Mutational analysis of a nanobody against a Cytophagales GTP-binding protein

Target, a GTP-binding protein from Cytophagales (possibly a single domain): MKEKRKNLLKYAGEISSPVIKQDDIKKWESDAVKSVNDHFAQKFNEIKNEYSKLIDEFKWNDLVYKSNYSFKPIQGKTYHLYQKEDEKKSLFLSIIGPDEWDMLYIGSFNLMSNNKWEKIDE

Starting nanobody: QVQLVESGGGLVQAGDSLTLSCAASGRTRGINNMGWFRQHPGKEREFVASIGWLIGSIYYADSVKGRFTISRDDVKNMVYLQMNSLKPEDTAVYYCAASHSLTLLTLTEQYPYWGQGTQVTVSS

The site centres on a helical face of the target, running from polar K48, N49, S52, K53, D56 and K59 to hydrophobic W60 and L63. It also includes strand residue I106 and loop residues P98, D99, Y105 and E122. Initially, the nanobody's CDR3 lies along the helix, CDR2 meets the hydrophobic end, and CDR1 reaches W60 and the loops.

All structures and binding outcomes here are predicted rather than measured. Numbering is sequential along each chain and follows no antibody scheme. Each mutant is made from, and compared with, the best design so far, called the template. Mutations are always in the binder.

Mutant 1. The Y59V variant is predicted to bind about as strongly as the template. Neither tyrosine nor valine at this CDR2 position keeps a stable contact with the target, so the aromatic ring appears dispensable. The template keeps Y59.

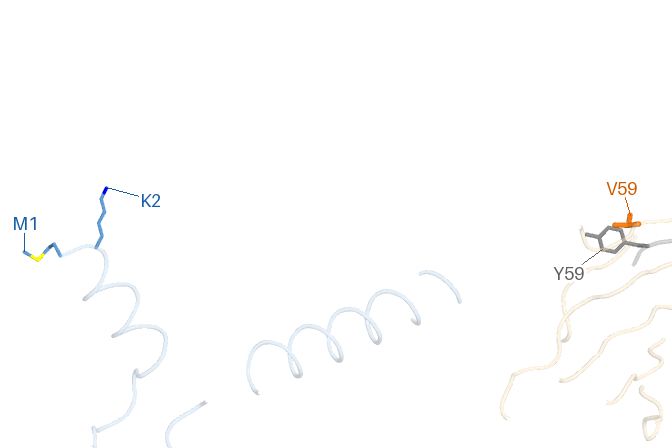
Binder mutation Y59V, with the old side chain in gray, the new one in orange, and target M1 and K2 in blue. In every panel, a dashed line is a polar contact in that particular model; the text follows the consensus of the predictions, so the two can differ.

Mutant 2. After T103V, predicted affinity improves. This CDR3 threonine hydrogen-bonds to target D56 and the backbone of S52. Valine, similar in shape but with a methyl replacing the hydroxyl, instead rests against target S52, I55, D56 and K59. In this setting, nonpolar packing seems to outweigh the lost hydrogen bonds. T103V is carried forward.

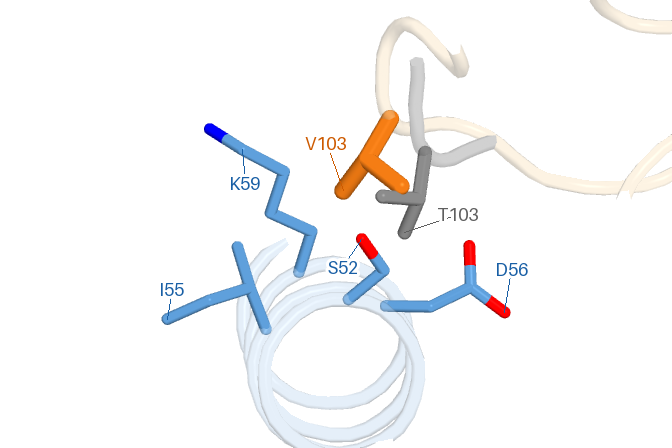
T103V with target S52, I55, D56 and K59.

Mutant 3. The variant combining R29N, L54E, V103L and Q110L is predicted to be a far weaker binder than the template. It has no reliable bound pose. In the template, binder R29 lies against target Y105, V103 sits on the helix, and Q110 hydrogen-bonds to target N49 and S52. Binder L54 covers target W60, L63 and I106, where a charged glutamate could be costly, but the mutations' effects cannot be separated. None is kept.

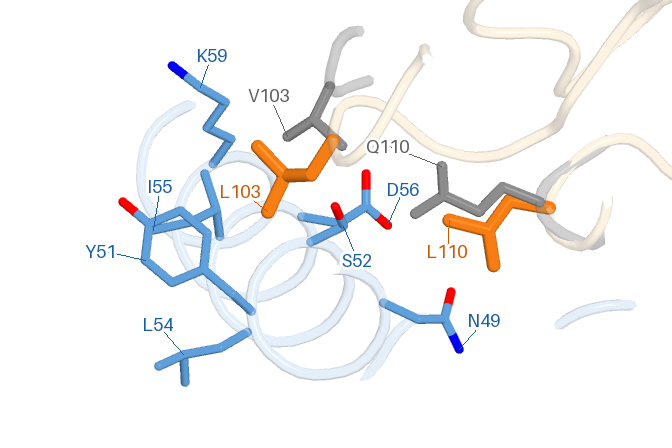
V103L and Q110L laid onto the template's pose, with target N49, Y51, S52, L54, I55, D56 and K59.

Mutant 4. Given S101R, the model expects improved binding. Serine at this CDR3 position hydrogen-bonds to target D56. Arginine forms a salt bridge with that residue, hydrogen-bonds to target N49 and S52, and lies against K53. Its reach along the polar helix plausibly explains the gain. Nearby, binder V103 trades packing for backbone hydrogen bonds to target S52 and D56, L104 meets target Y51, and T106 loses its bond to target K48. S101R joins the template.

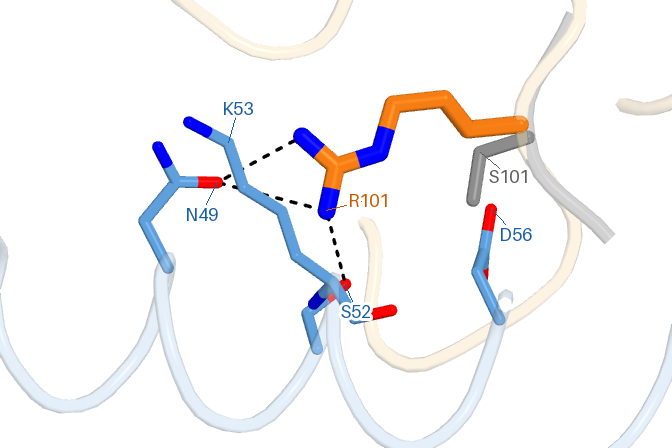
S101R with target N49, S52, K53 and D56.

Mutant 5. The G30T variant is predicted to bind less strongly. The CDR1 glycine only grazes target Y105 and I106. Threonine settles against Y105, but neighbouring binder R29 loses its packing with target P98 and Y105 and its salt bridge to D99. Glycine may provide the room or backbone shape that positions R29, and it is retained.

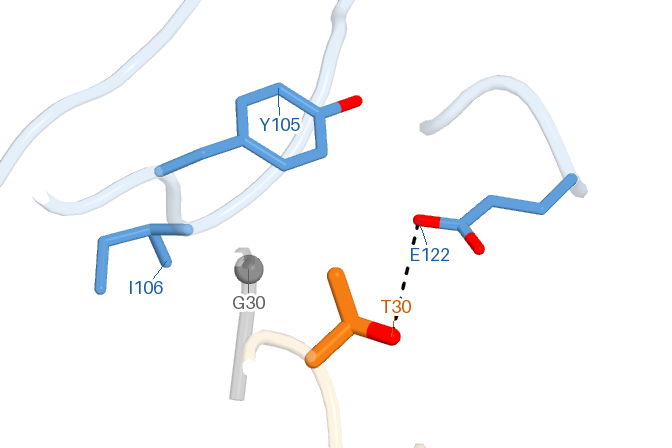
G30T with target Y105, I106 and E122.

Mutant 6. After I55T, G56D, V103T and L105T together, predicted affinity is greatly improved. In CDR2, position 55 gives up contact with target K59, while position 56 has no lasting contact before or after. In CDR3, the restored T103 hydrogen-bonds to target D56 through both side chain and backbone, and lies against target K59 rather than I55. Position 105 still only brushes target S52. Binder L102 gains contact with target L63. Binder R101 exchanges its salt bridge and its bond to target N49 for packing against target D56 and a bond to the S52 backbone. No single mutation can be credited, and since valine was favored in mutant 2, the preference at 103 may depend on context. All four are carried forward.

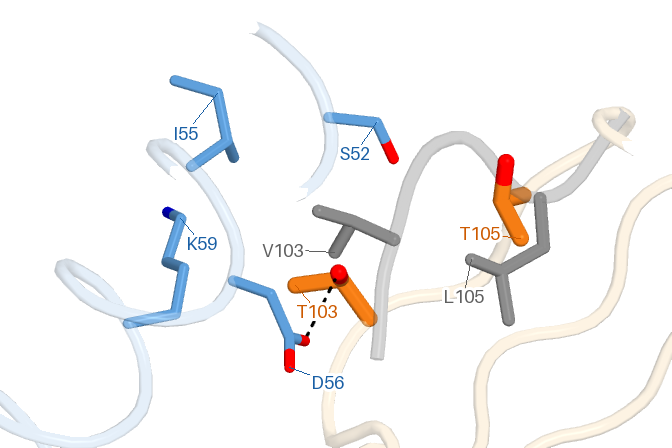
V103T and L105T with target S52, I55, D56 and K59.

Mutant 7. The W53L variant is predicted to be much the same as the template in binding. Neither CDR2 side chain holds a steady contact with the target. The pose shifts, and binder N32 and L54 lose contact with target W60; the contacts do not explain why this is tolerated. W53 stays.

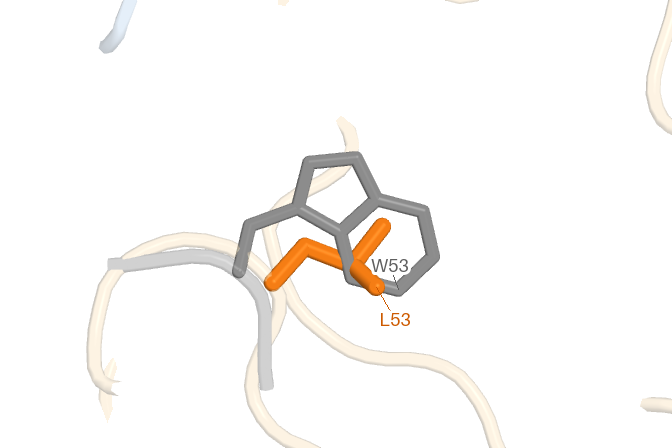
W53L, with no target residue near enough to be drawn.

Mutant 8. Given N32D, the model expects sharply diminished binding. The CDR1 asparagine rests against target W60, whereas the mutant cannot be placed with confidence. Aspartate is nearly the same size, so the likely cause is a negative charge beside the indole ring, or loss of the amide's hydrogen-bond donor. N32 is kept.

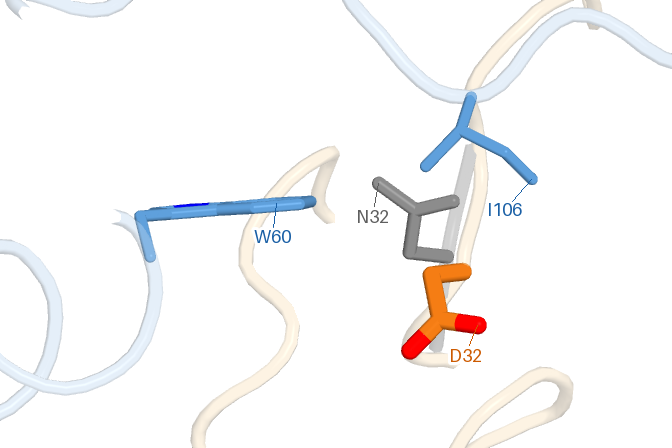
N32D laid onto the template's pose, with target W60 and I106.

Mutant 9. The L107A variant is expected to bind much less strongly. The CDR3 leucine lies across target K48 and N49, a contact alanine does not maintain. Binder R101 and Q110 also lose hydrogen bonds to the helix backbone, and T103 leaves target K59. Leucine's bulk therefore seems to help seat the whole loop. The template is unchanged.

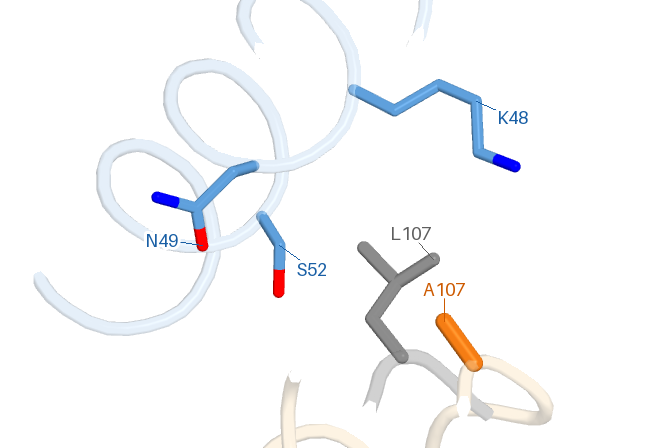
L107A with target K48, N49 and S52.

Mutant 10. After L102F, predicted affinity is greatly reduced. This CDR3 leucine nestles among target K59, W60 and L63 while its backbone hydrogen-bonds to target D56. With phenylalanine, no dependable pose emerges, suggesting that the space does not accept a larger, rigid ring. L102 remains.

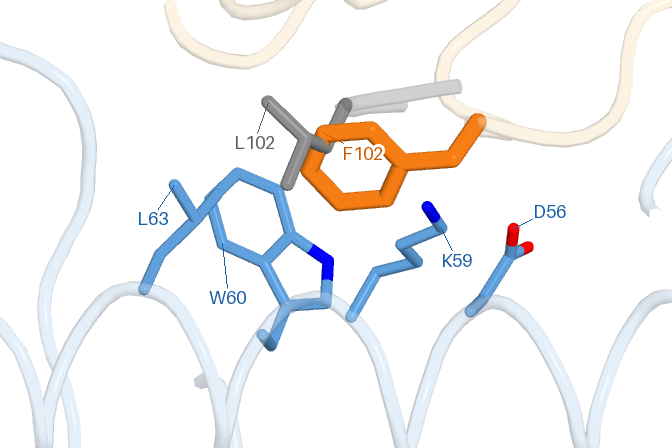
L102F with target D56, K59, W60 and L63.

Mutant 11. The variant carrying G52Q, W53R, R101G and T106S is modelled as a far weaker binder than the template. Binder positions 52 and 106 make no stable contact in either form, and the new R53 hydrogen-bonds to the backbone of target Y105. Glycine at 101 loses arginine's bonds to target S52 and only skims target D56 and W60. Binder N32 and L54 also leave target W60, and T103 leaves K59. Removing R101 is a plausible cause, though this mutant does not isolate it. The set is discarded.

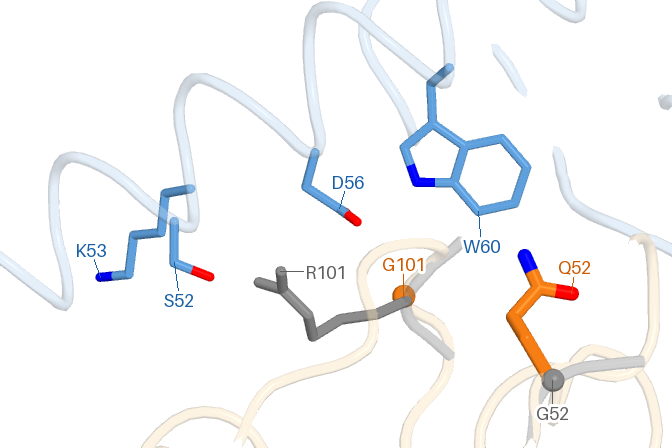
R101G and G52Q with target S52, K53, D56 and W60.

Mutant 12. Given R29K, G30N, L102M and L107Y, the model expects severely diminished binding. It finds no convincing pose. In the template, binder R29 lies against target P98 and Y105 and forms salt bridges with D99 and E122, with binder G30 alongside, while both leucines rest on the helix. Lysine keeps the charge and methionine the hydrophobicity, but every replacement alters shape, and any could contribute. None is adopted.

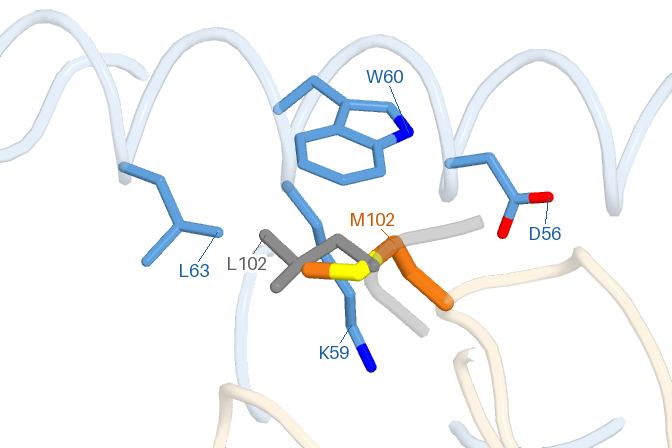
L102M with target D56, K59, W60 and L63.

Mutant 13. The L54F variant is predicted to bind far less strongly. The CDR2 leucine contacts target W60 and I106; phenylalanine keeps I106 but meets L63 in place of W60. The ring may fit this patch poorly. Loss of the W60 contact alone is an incomplete explanation, because mutant 7 tolerates it. Leucine is retained.

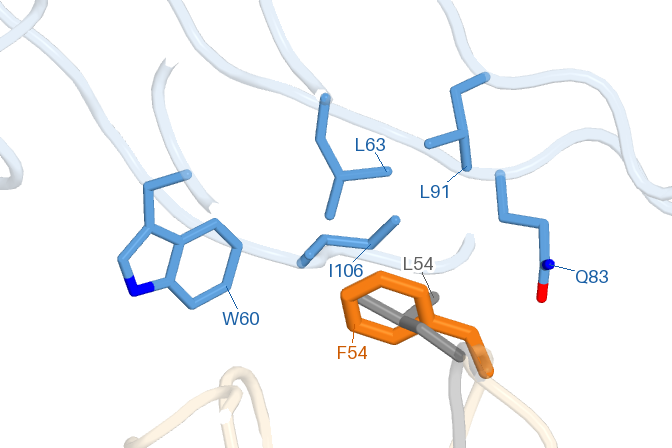
L54F with target W60, L63, Q83, L91 and I106.

Mutant 14. After the reversion R101S, computed affinity drops steeply. Arginine hydrogen-bonds to the side chain and backbone of target S52 and lies along target D56, which serine scarcely reaches. Binder T103 gains contacts with that aspartate but leaves target K59, and Q110 loses target K53 and the N49 backbone. Together with mutant 4, this suggests that arginine's length and hydrogen bonding matter even without a salt bridge. R101 stays.

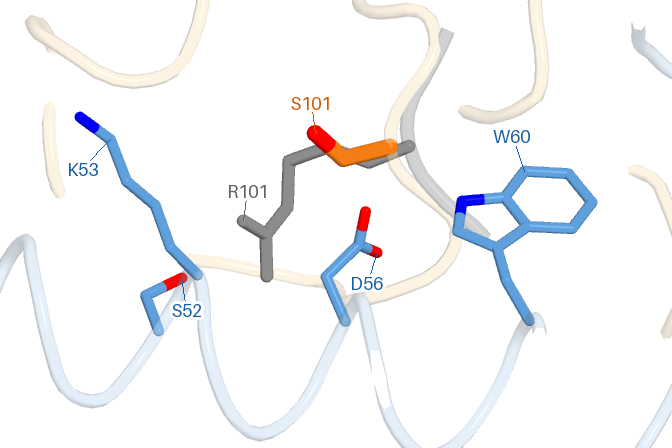
R101S with target S52, K53, D56 and W60.

Mutant 15. The Q110L variant is predicted to be a much weaker binder than the template. The CDR3 glutamine hydrogen-bonds to the side chain and backbone of target N49 and rests against K53. Leucine makes only glancing contact with target N49 and S52, so this polar stretch appears to favor a hydrogen-bonding partner. Q110 is kept.

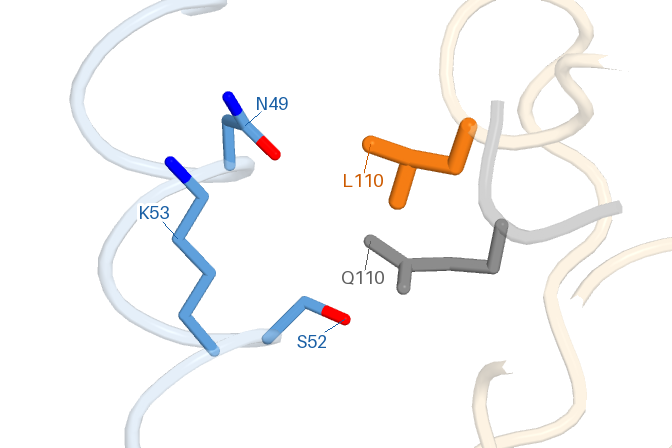
Q110L with target N49, S52 and K53.

Mutant 16. Given T105Q, the model expects greatly diminished binding. The CDR3 threonine hardly touches target S52, whereas glutamine hydrogen-bonds to it, as binder Q110 now does too. However, R101 and Q110 lose their bonds to the helix backbone, L107 leaves target K48, and R101 sits close to the like charge of target K53. The new bond seems to come at the expense of a better arrangement. The mutation is dropped.

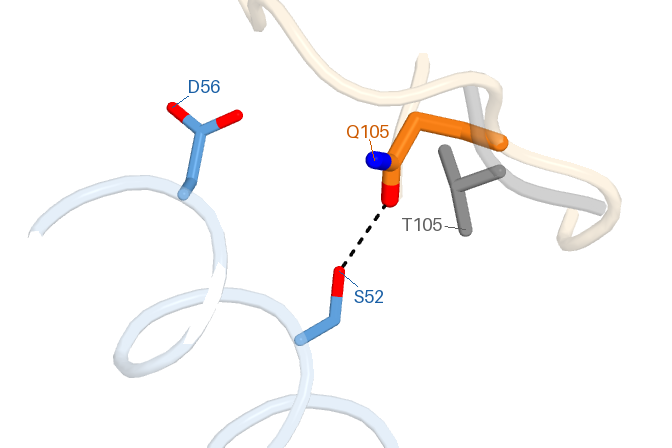
T105Q with target S52 and D56.

The best design overall is mutant 6, which differs from the start by I55T, G56D, S101R and L105T. It has a confidently modelled interface and is predicted to bind far better than the starting nanobody.

Final sequence: QVQLVESGGGLVQAGDSLTLSCAASGRTRGINNMGWFRQHPGKEREFVASIGWLTDSIYYADSVKGRFTISRDDVKNMVYLQMNSLKPEDTAVYYCAASHRLTLTTLTEQYPYWGQGTQVTVSS

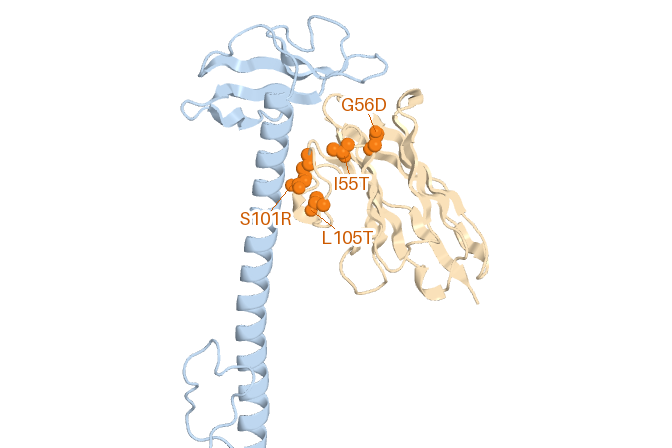
The final complex, with the target in pale blue, the binder in pale orange, and side chains that differ from the start as orange spheres.

Against this target, the predictions favor a CDR3 that combines hydrogen bonding with close aliphatic packing along the helix. Arginine at 101 and glutamine at 110 engage target S52 and N49, respectively. Leucine at 102 fits among target K59, W60 and L63, and leucine at 107 covers K48 and N49. Position 103 suits a small branched residue, with threonine bonding to target D56 in the best design. Outside CDR3, the predictions favor leucine at 54 and neutral asparagine at 32 against target W60, and arginine at 29, next to glycine at 30, facing target D99 and E122.

They disfavor phenylalanine at binder positions 54 and 102, negative charge at 32, added bulk at 30, short side chains at 101 and 107, and a nonpolar residue at 110. They also disfavor glutamine at 105, where an added hydrogen bond comes with the loss of neighbouring contacts.